The binder covers a surface made mostly of loops on the N-terminal domain of a bacterial DsbD-type thiol:disulfide interchange protein. One loop offers a stretch of backbone and two phenylalanines, while neighbouring loops and a strand surround it with polar and aliphatic side chains.

The target sequence is: MKLLTFLFLILSADAQTAASPQGYVTIGTVQAVTLKQGQSADAVIPASVLKGHHIQANPATLPNLIATELTVEPLEGLVVGKMTYPKSKPWKLKTASKVIQTYEGNVVLKVNLASNNLKPGNYQLKGSLRYQACDEKNCFFPTSAPVVIPITVVK

The starting minibinder, 77 residues long, is: MSEEEEMRKKLEEIMRRDWGNYKVKKISEEEADEILKEYDYPPSESMRTGSLIRYPDDEGKIFLVFYDGNFFLAEKE

At the outset, the binder's second strand runs along target residues Asn138 to Phe141, and its first helix lies over the target's Ile66, Phe141 and Pro142. All structures and effects on binding described here are computed by a model, not measured. Each design is made from, and compared with, the best so far, called the template.

With G50E/V65F, predicted affinity decreases. Binder position 50 has no lasting contact before or after, while Phe65 meets the target's Phe141 as valine did. The binder shifts and its Asp18 leaves target Pro142, possibly because the larger ring needs more room, although neither mutation is tested alone.

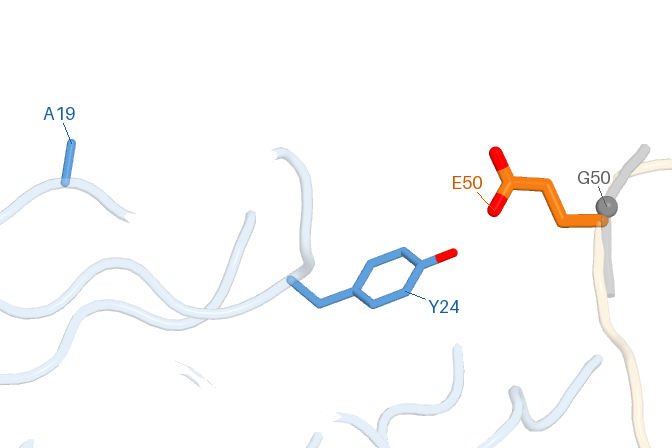
G50E is shown with the old residue in gray, the new one in orange, and target Ala19 and Tyr24 in blue. The close-ups each come from a single predicted structure, whose polar contacts are dashed; some don't hold up in repeat predictions, and the text doesn't count them.

Y41Q is expected to give a stronger binder and becomes the template. Tyrosine in this binder loop rests against target Thr95; glutamine keeps that contact and adds a hydrogen bond to the threonine's backbone. The new bond may explain the gain, which comes despite a lost salt bridge between binder Asp58 and target Lys98.

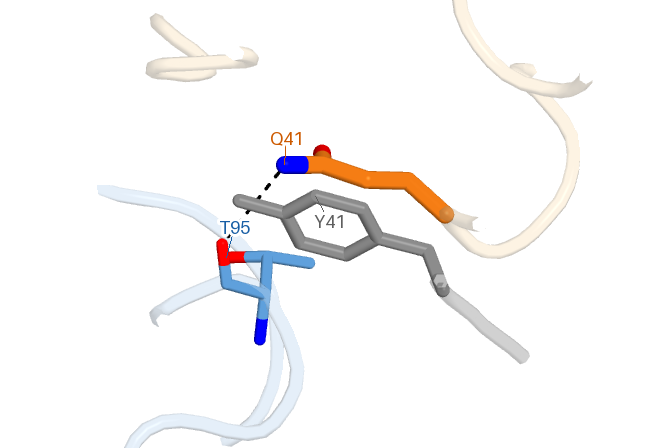
Y41Q is shown beside target Thr95.

R54H makes the design less likely to bind, by the model. On the binder's second strand, histidine preserves arginine's hydrogen bond to target Asn138 but loses its contact with Thr95. A long, flexible, positive side chain may suit this spot better.

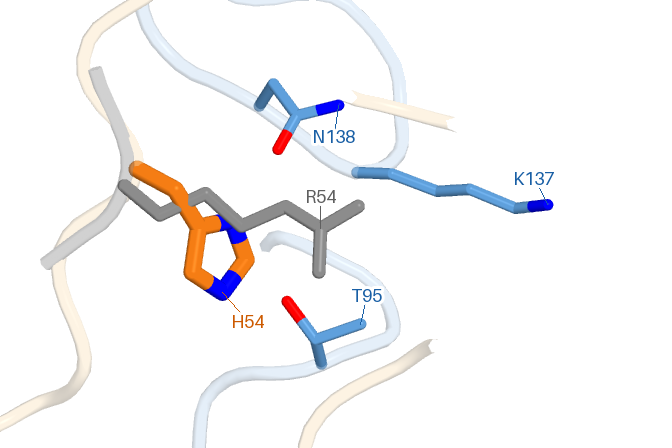
R54H appears with target Thr95, Lys137 and Asn138, the old binder overlaid on the new pose.

Predicted affinity falls sharply with R17F/P42E/Y55A. Binder Phe17 trades a like-charge encounter with target Arg130 for contact with Asn64, and binder Glu42 gives up proline's contact with target Thr95. Binder Tyr55 had lain against the target's Asn64, Leu65 and Cys139 and hydrogen-bonded to Gln132; alanine does none of this. The binder shifts, and the missing ring is one plausible cause.

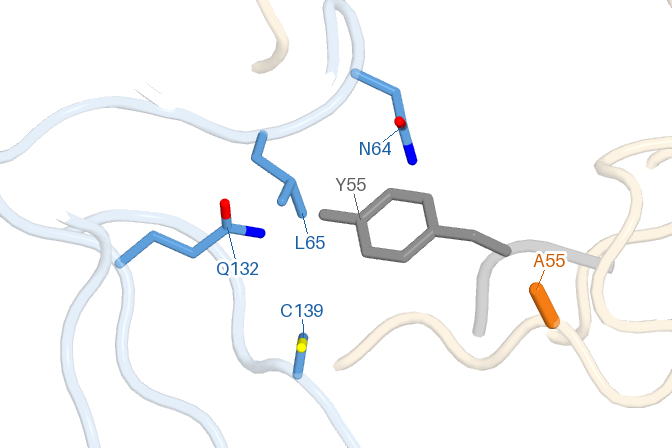
Y55A is shown among target Asn64, Leu65, Gln132 and Cys139.

Y55K alone is expected to yield a much weaker binder. The model cannot place this variant reliably, so its contacts are unknown. A charged, flexible chain is presumably a poor substitute for the broad tyrosine ring.

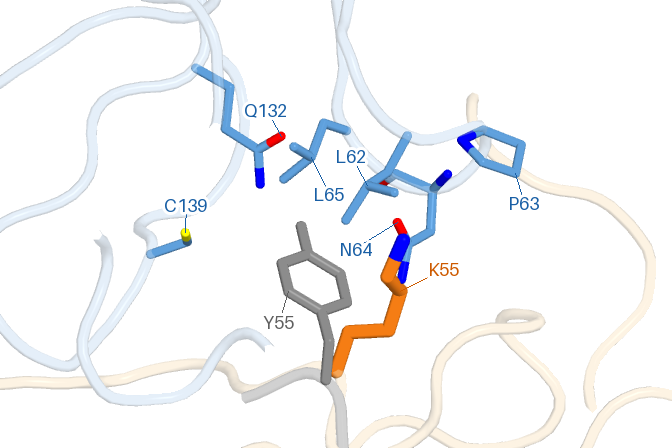
Y55K, overlaid on the earlier pose, is shown near target Asn64, Leu65, Gln132 and Cys139.

Y55T leaves the design far less likely to bind, by the model, again without a dependable placement. Threonine retains a hydroxyl but is probably too short to reproduce tyrosine's contacts.

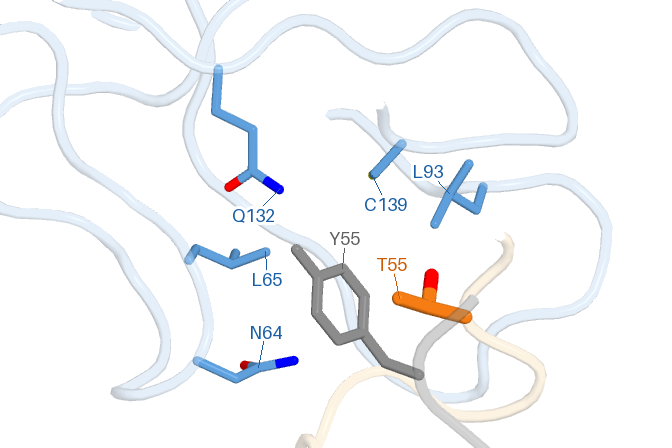
Y55T appears with target Asn64, Leu65, Gln132 and Cys139.

With D18N/I53V, predicted affinity increases, and both mutations enter the template. In the binder's helix, Asn18 replaces a salt bridge to target Arg130 with a hydrogen bond. On its strand, Val53 keeps the backbone hydrogen bond to target Cys139 and now also nestles against that residue. Binder Ser51 gains a backbone bond to target Phe141, suggesting closer pairing of the chains, though either mutation could be responsible.

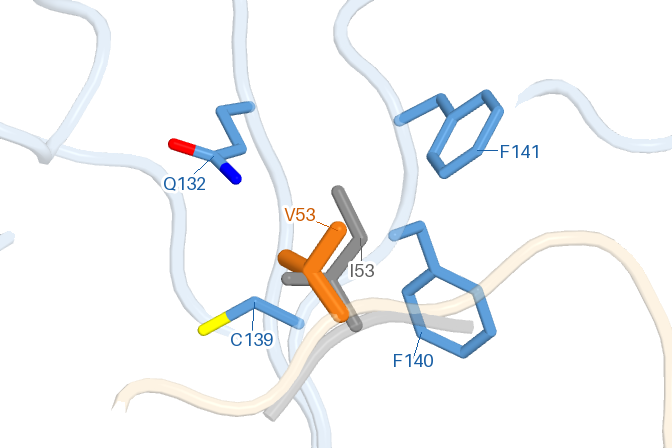
I53V is shown with target Gln132, Cys139, Phe140 and Phe141.

R17Q leaves predicted affinity about the same and is not kept. Both side chains at this helix position only graze target Arg130, so there seems little to gain or lose.

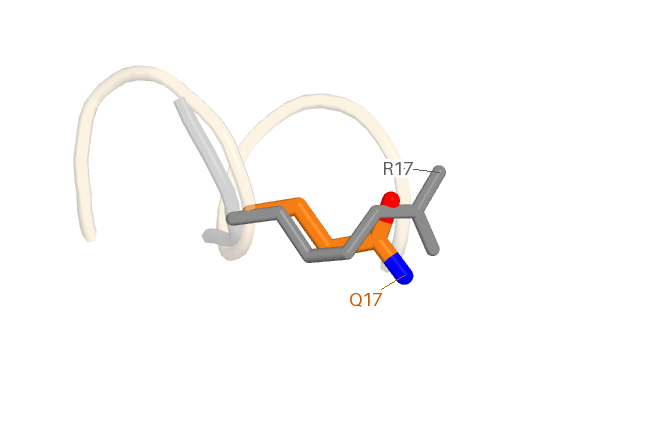
R17Q is shown with no target residue near enough to draw.

N18S is expected to make a weaker binder. Serine still hydrogen-bonds to target Arg130 but loses asparagine's contact with target Pro142, which suggests that filling space matters here too.

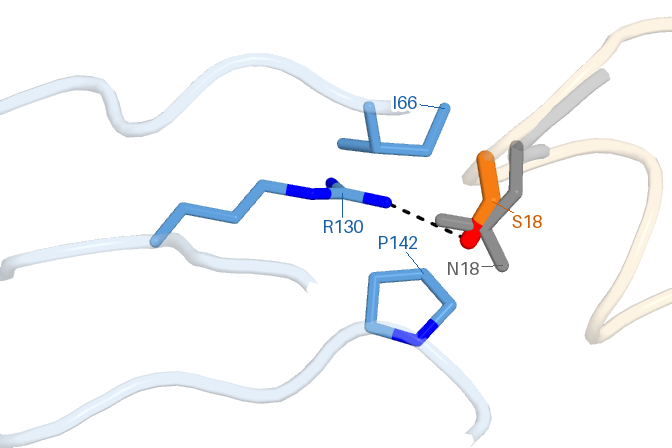
N18S appears with target Ile66, Arg130 and Pro142.

The W19F/Q41S/S51L design is much less likely to bind, by the model, which finds no convincing arrangement for it. In the template, binder Trp19 touches the target's Asn64, Ile66 and Pro142 and hydrogen-bonds to the Asn64 backbone, a bond that a phenylalanine ring cannot make. The other mutations may also disturb bonds to the target's backbone at Thr95 and Phe141, so the blame cannot be divided.

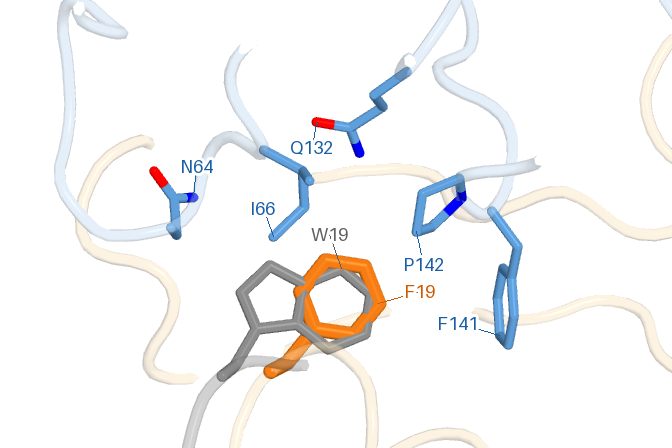
W19F is shown among target Asn64, Ile66, Phe141 and Pro142.

R54P/G60S causes a large decrease in predicted affinity, and no reliable complex emerges. Proline removes the arginine that reached target Thr95 and Asn138, and it may distort the binder's strand. Binder Gly60 only brushed target Asn64, but serine could also alter its loop.

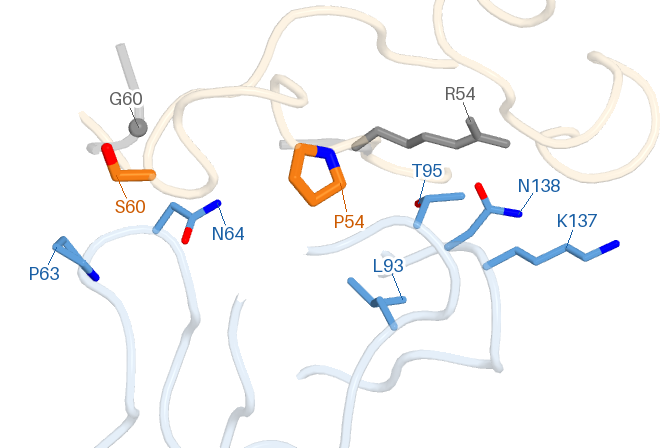
R54P and G60S appear with target Asn64, Thr95, Lys137 and Asn138.

With Q41H, the design is about as likely to bind as before, by the model, and the template stands. Histidine loses glutamine's contacts with target Thr95 at no evident cost. The contacts do not explain this, and it casts doubt on the value of glutamine's hydrogen bond.

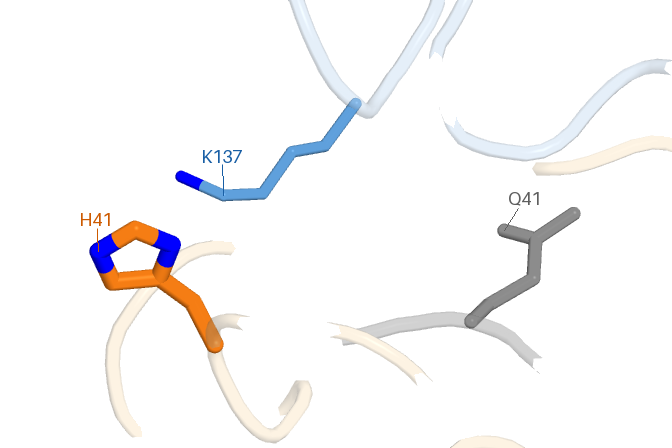
Q41H is shown near target Lys137, the old binder overlaid on the new pose.

L52Y/F63M is expected to produce a stronger binder and is carried forward. Binder Tyr52 covers target Asn138 and Phe140 as leucine did, while Met63, on the binder's third strand, touches target Asn64 more lightly than phenylalanine. Elsewhere, binder Trp19 reaches target Phe141, and binder Glu45 gains a salt bridge to target Lys137 and a hydrogen bond to Asn138. The binder's Ser46 and Ser51 lose hydrogen bonds, so the benefit may lie in the overall rearrangement.

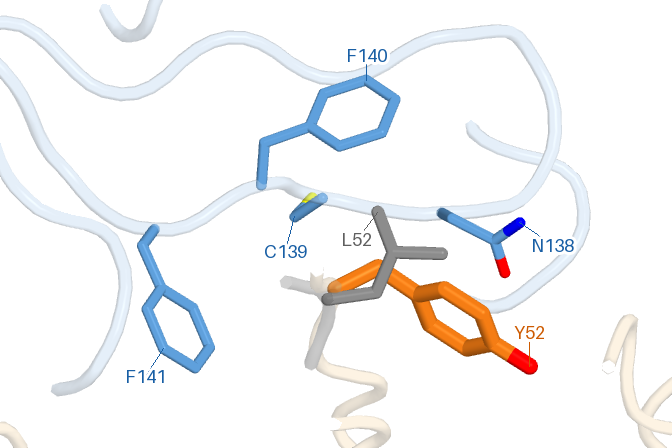
L52Y is shown alongside target Asn138 through Phe141.

Predicted affinity hardly moves with L11I/S51P/D58N, which is set aside. Binder Ile11 loses leucine's contact with target Phe141, but binder Pro51 still touches that ring, and Asn58 keeps the hydrogen bond to target Ser97. The remaining contacts around Phe141 apparently suffice.

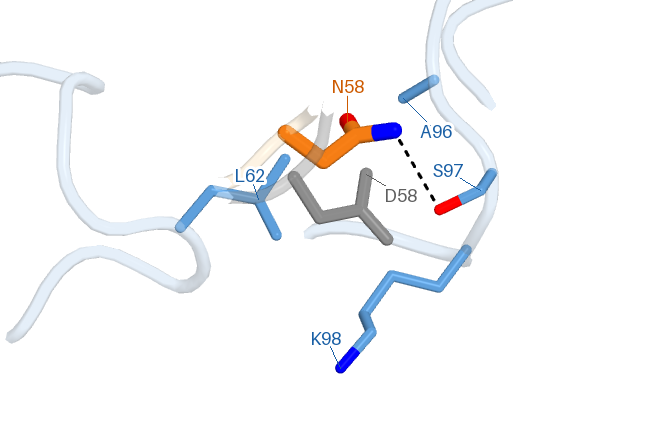
D58N appears with target Leu62, Ala96, Ser97 and Lys98.

Y55N lowers predicted affinity. Asparagine merely skims the target's Asn64 and Leu65, losing tyrosine's hydrogen bonds and its contact with target Cys139. Salt bridges from binder Glu45 and Arg48 to target Lys137 and Asp135 also disappear, which may add to the cost.

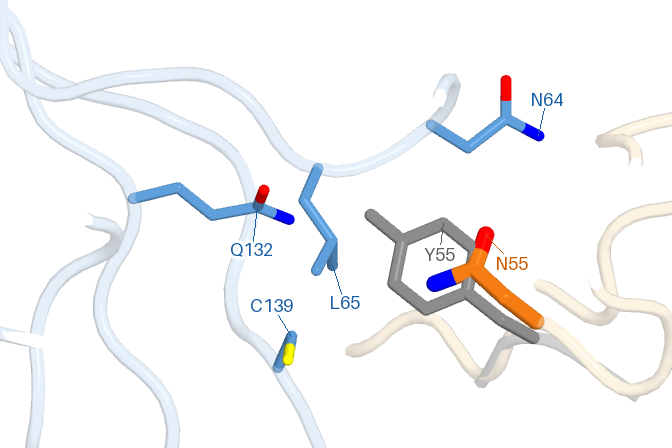
Y55N is shown among target Asn64, Leu65, Gln132 and Cys139.

N18D/Q41Y/Y52L is expected to bind about as well as the template, which stays. These three starting residues take up familiar roles: binder Asp18 forms a salt bridge with target Arg130, Tyr41 leans on target Thr95, and Leu52 covers target Asn138 and Phe140. None of the three earlier substitutions seems essential in this background.

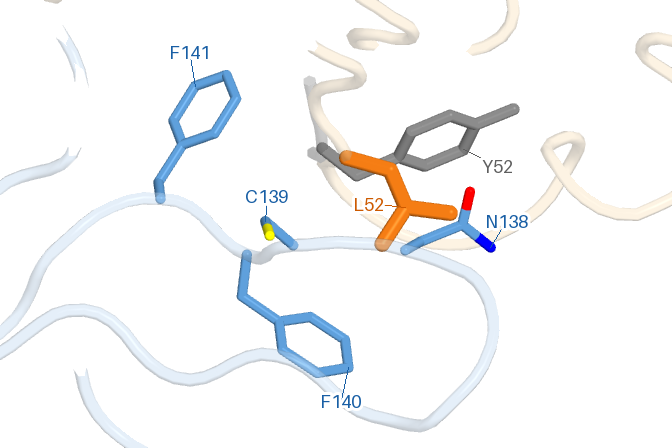
Y52L is shown alongside target Asn138 through Phe141.

R54K has little effect on predicted affinity, and arginine is retained. Lysine gives up target Thr95 but keeps the hydrogen bond to Asn138 and adds one to the target's backbone at Lys137. Since histidine also lost Thr95 and fared worse, length or charge probably matters more than that contact.

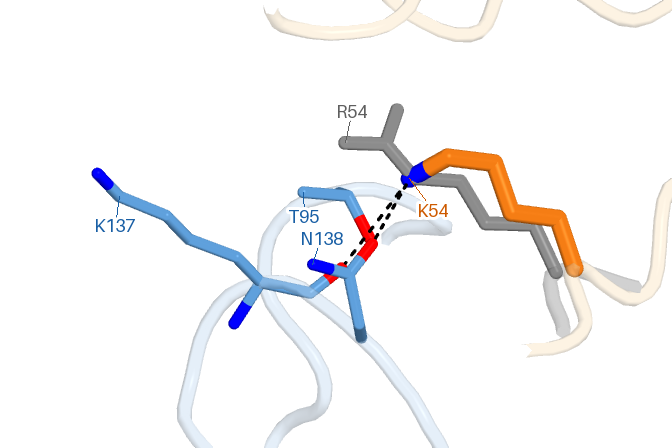
R54K appears with target Thr95, Lys137 and Asn138.

By the model, Y22Q/S51I is less likely to bind. On the binder's first strand, Gln22 loses tyrosine's hydrogen bond to target Asn64, while binder Ile51 touches target Phe141 as serine did. Salt bridges to target Lys137 and Asp135 vanish too, and either mutation could be the cause.

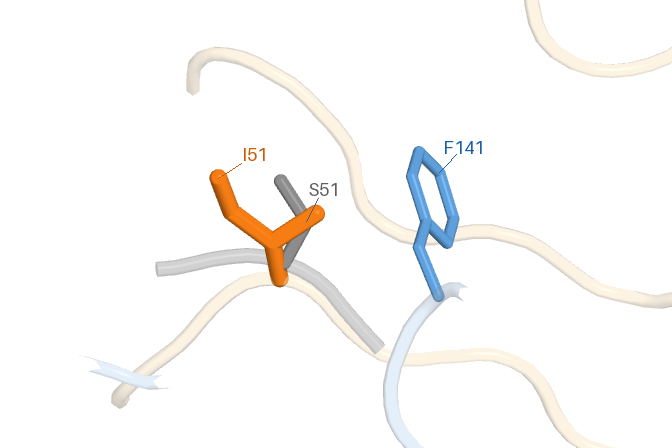
S51I is shown beside target Phe141.

With S46H/Y55N/P56L, predicted affinity increases, giving a new template. Binder positions 46 and 56 have no lasting target contact before or after, and Asn55 makes only glancing ones in place of tyrosine's close fit. However, binder Met47 now meets target Phe140, and the backbone of binder Gly60 bonds to target Asn64. Because Y55N alone was unfavorable, its companions appear to compensate, perhaps by reshaping their loops.

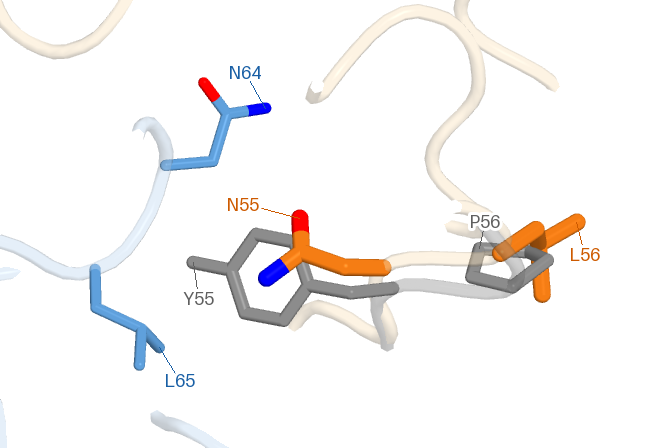
Y55N and P56L appear with target Asn64 and Leu65, the old binder overlaid on the new pose.

This design, carrying D18N/Y41Q/S46H/L52Y/I53V/Y55N/P56L/F63M, is the best overall. Its interface is modelled with confidence, and it is expected to be a far stronger binder than the starting design.

Its sequence is: MSEEEEMRKKLEEIMRRNWGNYKVKKISEEEADEILKEYDQPPSEHMRTGSYVRNLDDEGKIMLVFYDGNFFLAEKE

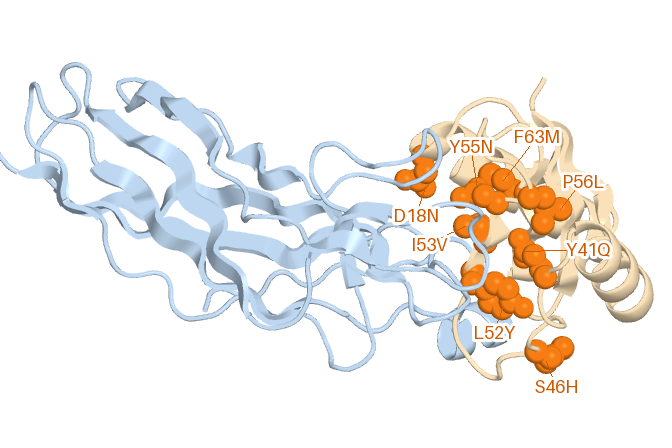
The final complex shows the target in pale blue and the binder in pale orange, with side chains changed from the start as orange spheres.

Against this target, the predictions favor a binder strand that pairs with the backbone of target Cys139. That strand carries a compact hydrophobic residue such as valine at 53, tyrosine or leucine at 52 over target Phe140, and arginine or lysine at 54 to reach target Asn138. The target's Phe141 is enclosed by mostly hydrophobic binder residues, including Ile14, Trp19, Val53, Val65 and Tyr67. Binder position 18 suits asparagine or aspartate, which engage both Arg130 and Pro142 on the target, while binder Trp19 and Tyr22 supply hydrogen bonds to target Asn64. Binder positions 17 and 41 are more tolerant.

The predictions disfavor serine at binder position 18, histidine at 54, and replacing Tyr55 on its own, although asparagine serves there alongside His46 and Leu56. Proline at 54 and phenylalanine at 19 or 65 are also suspect, though each is seen only in combination with other mutations.